# A nanobody against the ribonuclease P protein

A leucine at the end of a helix stands out in this site on the bacterial ribonuclease P protein component, with all three of the nanobody's binding loops (CDR1, CDR2 and CDR3) gathered around it. Every structure and binding effect described here is predicted by computation, not measured.

Target: MAGTGRFTKSDKLLSRAQFDAVFARKQSVGDRRLTLFFAPNQAGQPRLGLVVSTAFGNAVKRNLFKRRLREIFRRHRALLGAVDVIAMPARHGEARSAGHAELEQSWLALCVKASARGSN

Starting nanobody: QVQLQESGGGLVQPGGSLRLSCIASGRTSSIKLMGWFRQVPGKERTFVSGILWSDGSTYYVNSVKGRFTISRDRAKNTVYLQMNSLKPEDTAVYYCAAKGRNPFSVYWGQGTQVTVSS

Structure prediction before any mutation:
């Protein structure tokens, strides 16, 4: 049981090929703040990729968004199985003004929405 | 496999209150999150409120904060949604949802109609 709450290499999508594989699945859900892409993986655990363009904001704002999403992912890991998730700020919405609580609300709602598409 | 049964919907005047209930049965040990979504005809279901089964942390969409309260009775595998200060825009079919660990393990109830009109 290495360090509680840490976000390590095994929690990340690291290569372009891993990102491309998720995008190729063409499964996404979104709201006004967040867009999530999902694909089953062979790693046996959930993994997170983050895509935040320079259009979102400066480095401070982009890093804050990434840090918040990593924290949210760690906290709610138990809701996910062997799946890769790419998280992005929503294109035409409130992503830039969203705080931690709003992003967490979006994460939870979108994880349920993504599950419905797979199980319905 | 989990079965969900909602109850408590109805017709109420603006400013009124309703209490929704959702009882889970079956393999309930797999549940990690329970919550409520709502749907207006012609639109997708949208998140209203959720509660984490492990620690009881609660989550709300902004439009209902301060008016709606989600709670649970773990012994009865039941979640509740207390809806106060109801507005016409709260009119929808309310669905209970239960999510397990797998991204493809979600269960829905049949829905219960809430109508807020004068």
């Amino acid at each position: 049981m290495a360090g509680t709450g840490r976000f390590t290499k095994s929690d990340k999508l690291l290569s372009r090929a891993q990102f491309d594989a998720v995008f190729a699945r063409k499964q996404s859900v979104g709201d006004r703040r967040l867009t999530l892409f999902f694909a089953p993986n062979q790693a046996g655990q959930p993994r997170l990729g983050l895509v935040v363009s320079t259009a979102f904001g400066n480095a401070v704002k982009r890093n804050l968004f990434k840090r918040r999403l990593r924290e949210i992912f760690r906290r709610h890991r138990a809701l996910l199985g062997a799946v890769d998730v790419i998280a992005m700020p929503a294109r035409h919405g409130e992503a830039r003004s969203a705080g931690h609580a709003e992003l967490e609300q979006s994460w939870l709602a979108l994880c349920v929405k993504a599950s419905a598409r797979g199980s319905n | 496999q989990v079965q969900l049964q909602e109850s408590g919907g109805g017709l109420v005047q603006p400013g009124g209150s309703l209490r929704l209930s959702c009882i889970a049965s079956g393999r309930t040990s797999s549940i990690k999150l329970m919550g409520w979504f709502r749907q207006v005809p012609g639109k997708e279901r949208t998140f209203v409120s959720g509660i984490l089964w492990s620690d009881g942390s609660t989550y709300y969409v902004n439009s209902v904060k301060g008016r709606f309260t989600i709670s649970r009775d773990r012994a009865k595998n039941t979640v509740y949604l207390q809806m106060n200060s109801l507005k016409p825009e709260d009119t929808a079919v309310y669905y209970c949802a239960a999510k397990g660990r797998n991204p493809f393990s979600v269960y829905w109830g049949q829905g219960t109609q809430v109508t807020v009109s004068s």

That leucine is target L79. Numbering is sequential along each chain and follows no antibody scheme. Edits are always in the nanobody, and each variant is compared with the template, the best design so far.

## The three loops

Problem: In CDR3, F104 rests against target G118, while S105 only grazes target S115. How does F104M/S105V fare?

Solution: The calculation strongly disfavors it and finds no reliable binding arrangement. Losing the aromatic ring may matter, but the two edits cannot be separated.

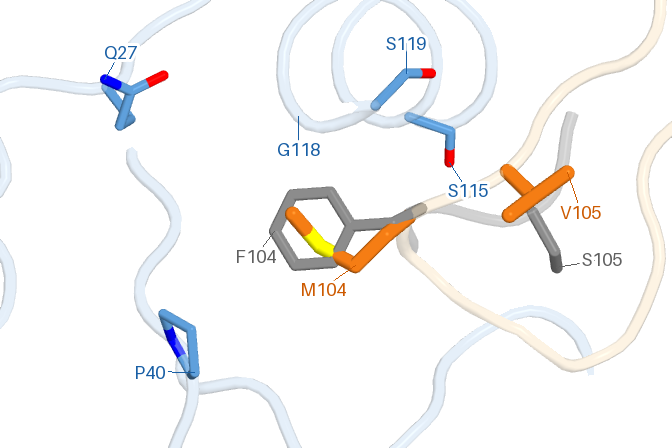
F104M/S105V near target P40, S115 and G118, with old side chains in gray, new ones in orange and target residues in blue. Each close-up shows one of several predicted models, with close polar atoms joined by dashes; the discussion ignores those that don't recur across predictions.

Problem: L33 in CDR1 touches target L79. Y59 in CDR2 hydrogen-bonds to target E104 and lies against it and L108. What does L33H/Y59F do?

Solution: It is strongly disfavored, and its placement becomes uncertain. Histidine brings polarity to a greasy contact, and phenylalanine lacks tyrosine's hydrogen-bonding hydroxyl. Either could be responsible.

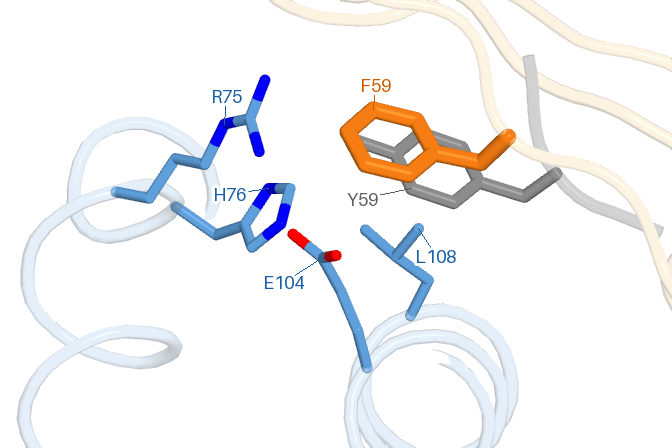
Y59F beside target R75, H76, E104 and L108.

Problem: CDR3's K99 hydrogen-bonds to target S115 and the L79 backbone, and lies along L79, C111 and V112. Nearby V106 touches target S115 and A116. What follows from K99A/V106E?

Solution: The pair is heavily disfavored, with no dependable complex. Alanine has neither lysine's reach nor its amino group, and glutamate puts charge beside uncharged residues, so both are plausible causes.

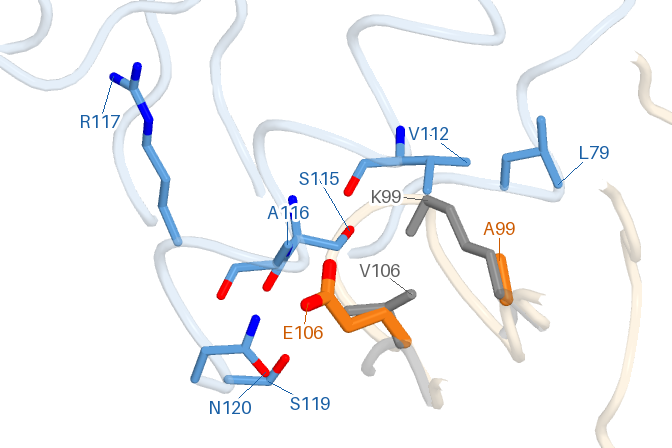
K99A/V106E, laid onto the earlier design's pose, near target L79, V112, S115 and A116.

Problem: L52 in CDR2 sits against target H76 and L79. Does L52M make a difference?

Solution: The calculation is about indifferent, and the template stays. Methionine keeps the same partners, as suits a hydrophobic side chain of similar size. Nanobody Y59 loses its hydrogen bond to target E104 but meets H76, and nanobody N62 gains a hydrogen bond to target E102.

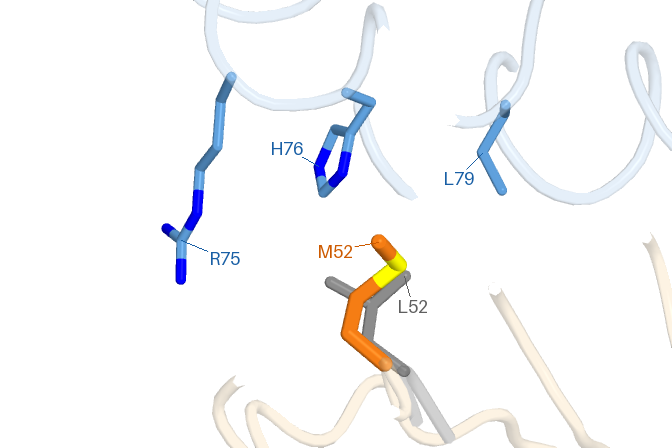
L52M with target R75, H76 and L79.

Problem: N102 in CDR3 only brushes target G81 and S115. What happens with N102R?

Solution: It is favored and becomes the template. Arginine makes no lasting target contact, so the benefit may be indirect, through the loop's shape. Neighboring P103 now meets target G81 and A82, while K99 trades its packing on target C111 and V112 and its S115 hydrogen bond for packing against S115.

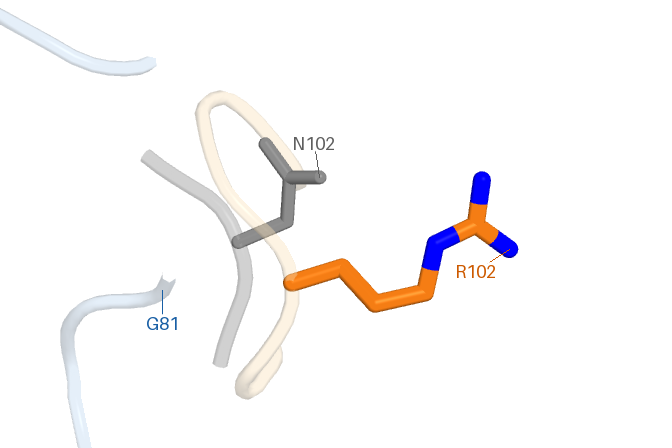
N102R near target G81.

## The CDR2 and CDR3 flanks

Problem: Y59 still holds target E104 and L108. In this template, F104 spreads over target F38, P40, V83, S115, G118 and S119. How does Y59V/F104P compare?

Solution: The calculation disfavors it. Valine touches target E104, Q105 and L108 without a hydrogen bond, and proline has no stable partner. The salt bridge from nanobody D55 to target R75 also goes. Both rings probably provided coverage that smaller residues cannot.

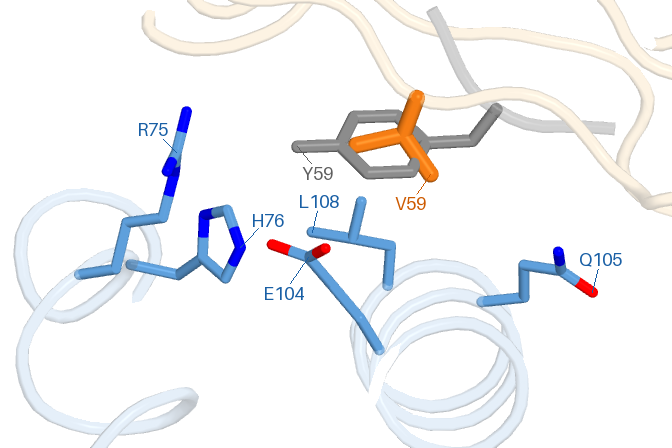
Y59V among target R75, E104, Q105 and L108.

Problem: L33 contacts target L79, and L52 contacts target H76. Where does L33I/L52M lead?

Solution: It is strongly disfavored, with no trustworthy placement. L52M alone was neutral on the earlier template, so suspicion falls on L33I. Isoleucine branches closer to the backbone, and this position may need leucine's shape as well as its hydrophobicity.

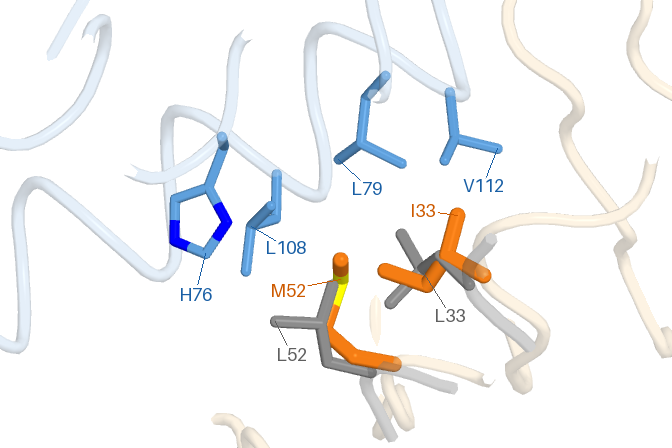
L33I/L52M near target H76, L79 and L108.

Problem: R101 in CDR3 skims target A78 through G81, while F104 covers the patch around target F38 and P40. What is the effect of R101I/F104H?

Solution: This variant is disfavored. Isoleucine gains packing on target A78 and L80 and a backbone hydrogen bond with G81, but histidine keeps only G118. Nanobody P103 also leaves target G81 and A82. The smaller, more polar ring probably costs more than isoleucine adds.

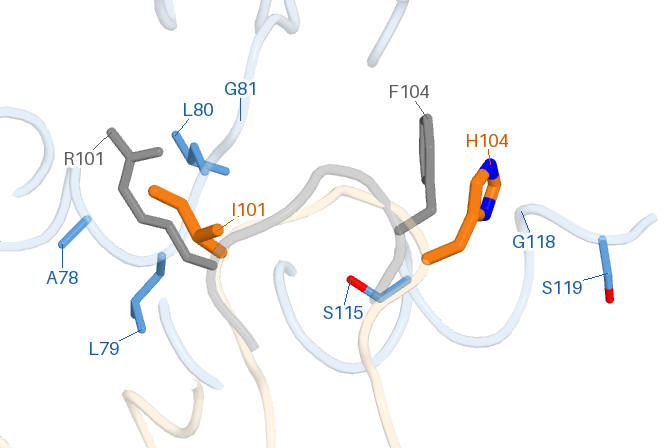
R101I/F104H with target A78, L80, G81 and G118.

Problem: D55 in CDR2 forms a salt bridge with target R75, and V106 leans on target S115 and A116. What comes of D55E/V106S?

Solution: The calculation strongly favors the pair, which becomes the template. Glutamate keeps the salt bridge, and serine meets target V112 and hydrogen-bonds to its backbone. Framework R45 gains a backbone hydrogen bond to target K113, and K99 returns to target V112. Serine may seat the loop more closely, or glutamate's reach may help; neither is tested alone.

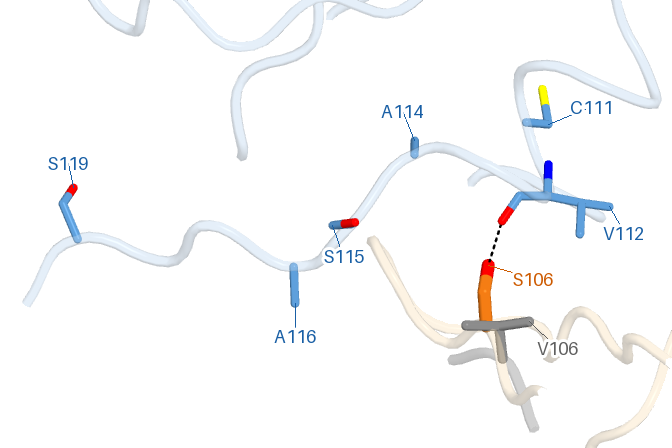
V106S beside target V112, S115 and A116.

Problem: Y59 now hydrogen-bonds to target R75 and E104, and F104 lies on target F38, V83 and A114 through A116. How does Y59V/F104I do?

Solution: It is heavily disfavored. Valine touches target Q105 and L108 but loses the hydrogen bonds, while isoleucine hardly reaches target S115 and G118. Nanobody R45 loses its bond to target K113. Hydrophobicity alone seems a poor substitute for these rings.

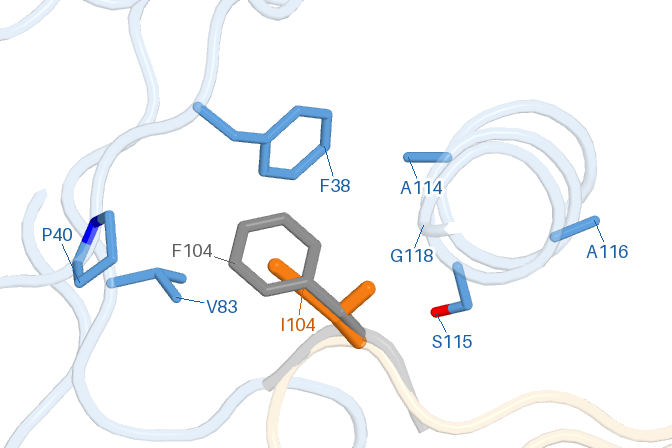
F104I near target F38, V83, S115 and G118.

## Around the target's leucine and arginine

Problem: K99 hydrogen-bonds to the backbone of target L79 and runs along L79, C111 and V112. P103 rests on target G81 and V83. What does K99S/P103S bring?

Solution: It is strongly disfavored, and no convincing complex emerges. Serine is probably too short to do lysine's job, and replacing proline may loosen the loop.

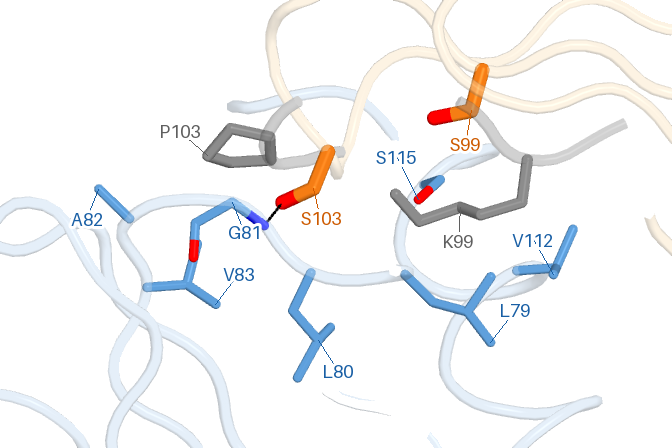
K99S/P103S with target L79, G81, V83 and V112.

Problem: L52 touches target H76, and A97, at the base of CDR3, barely reaches target V112. What about L52P/A97E?

Solution: The calculation strongly disfavors it and cannot place it reliably. Proline may distort the strand entering CDR2, while glutamate brings charge toward a hydrophobic residue.

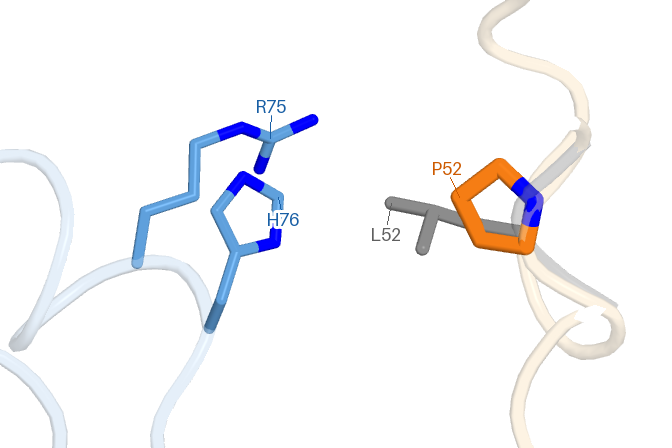
L52P, laid onto the earlier design's pose, beside target R75 and H76.

Problem: E55 pairs with target R75, and K99 bonds to the backbone of target L79. Both edits in E55D/K99R preserve charge. What results?

Solution: The variant is strongly disfavored, its position unresolved. Earlier templates docked with D55, making K99R the likelier cause. Arginine's broad tip may not fit where lysine's does.

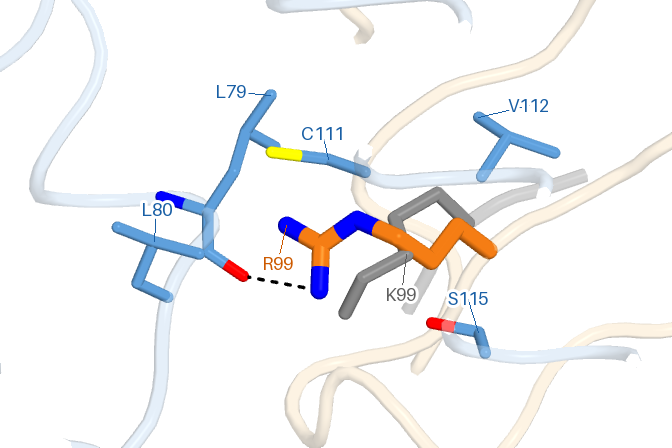
K99R among target L79, C111 and V112.

Problem: K32 in CDR1 lies against target L79, while R101 has only glancing contact with target A78, L80 and G81. How does K32I/R101A fare?

Solution: The calculation favors it, and it becomes the template. Isoleucine covers target A78 as well as L79, and alanine forms a backbone-to-backbone hydrogen bond with target G81. Shedding long, charged side chains probably suits this nonpolar patch, though the credit cannot be divided.

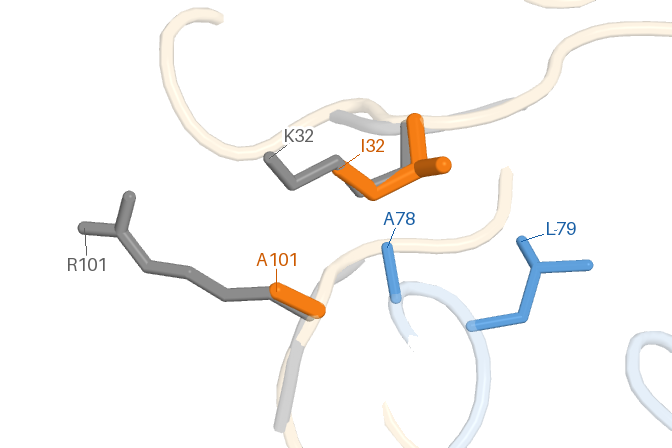
K32I/R101A next to target A78 and L79.

## CDR3 and its CDR1 neighbor

Problem: A97 sits just within reach of target V112, whose backbone hydrogen-bonds to S106. What does A97P/S106N change?

Solution: It is disfavored. Both new residues pack against target V112, and asparagine keeps the hydrogen bond, so the contacts do not explain the result. Proline may strain the base of the loop.

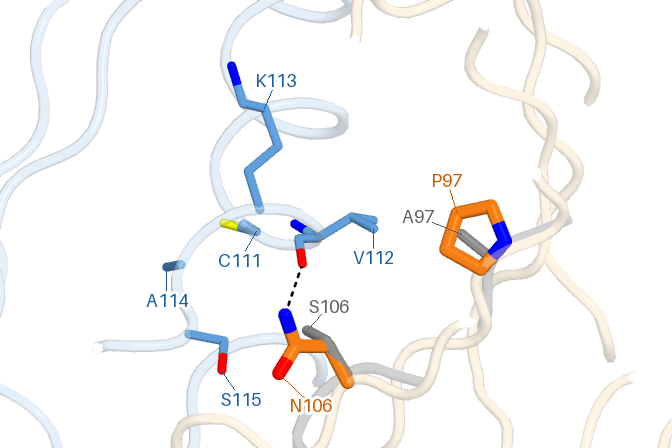
A97P/S106N around target C111, V112 and K113.

Problem: I32 covers target A78 and L79, which G100 in CDR3 only grazes. What happens with I32Y/G100N?

Solution: The calculation disfavors this pair. Tyrosine keeps isoleucine's partners and adds a hydrogen bond to target H76, while asparagine scarcely meets L79. However, nanobody L33 loses its contact with target L79, and K99 its hydrogen bond there. The added bulk may displace these neighbors.

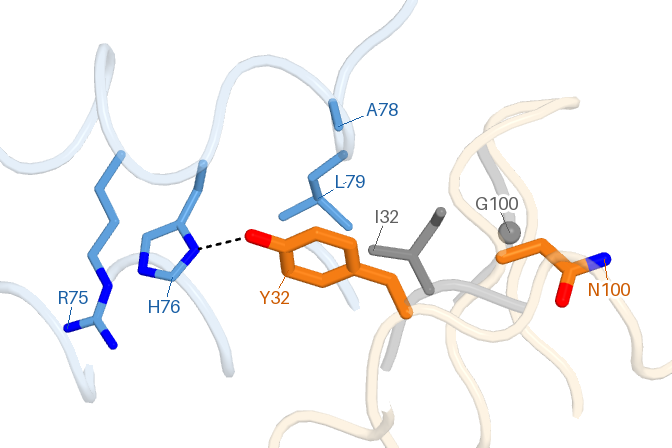
I32Y/G100N near target H76, A78 and L79.

Problem: R102 brushes target L80, and F104 lies across target F38, P40 and A114 through A116. How does R102N/F104V compare?

Solution: It is strongly disfavored. Asparagine finds no steady partner, valine barely reaches target S115, and nanobody P103 leaves target A82. Undoing the favored N102R probably compounds the loss of the ring.

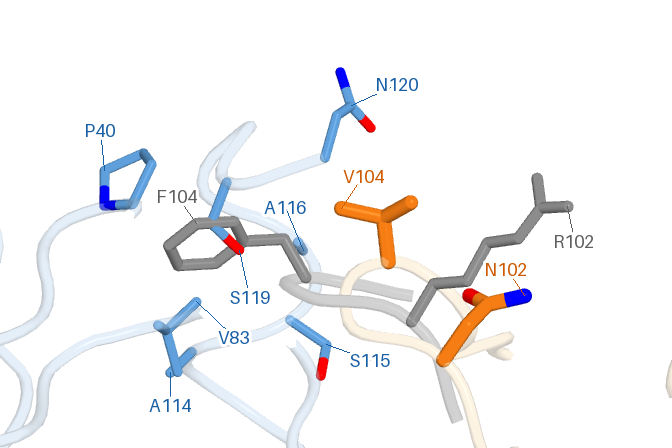
R102N/F104V with target P40, A114, S115 and A116.

## What the target wants

The best design carries K32I/D55E/R101A/N102R/V106S. The calculation strongly favors it over the starting nanobody and models its interface confidently.

Final nanobody: QVQLQESGGGLVQPGGSLRLSCIASGRTSSIILMGWFRQVPGKERTFVSGILWSEGSTYYVNSVKGRFTISRDRAKNTVYLQMNSLKPEDTAVYYCAAKGARPFSSYWGQGTQVTVSS

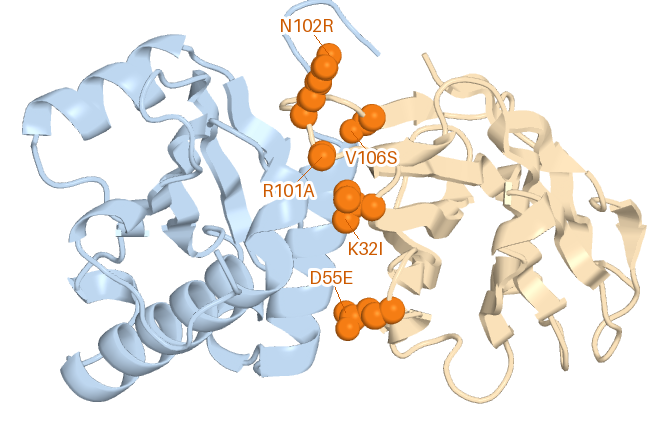
The final complex, with the target in pale blue, the nanobody in pale orange and side chains that differ from the start as orange spheres.

Around target L79, the predictions favor a hydrophobic I32, leucine at nanobody position 33, and K99 reaching the target's backbone. Leucine or methionine serves at position 52, against target H76. Target R75 and E104 pair with an acid at position 55 and the tyrosine at 59.

In CDR3, the predictions favor A101 bonding through its backbone to target G81, arginine at 102 despite its scant contact, and P103 and F104 covering the patch around target V83, F38 and P40. A small, polar S106 meets the backbone of target V112. The untested framework residues F37, E44, F47 and W108 hold the target helix from Q105 to K113.

The predictions argue against replacing L33, Y59, K99 or F104, even with similar residues, and against proline at 52 or 97, glutamate at 97 or 106, and extra bulk at 32 and 100. These warnings all come from paired edits, so they are less certain for any single position.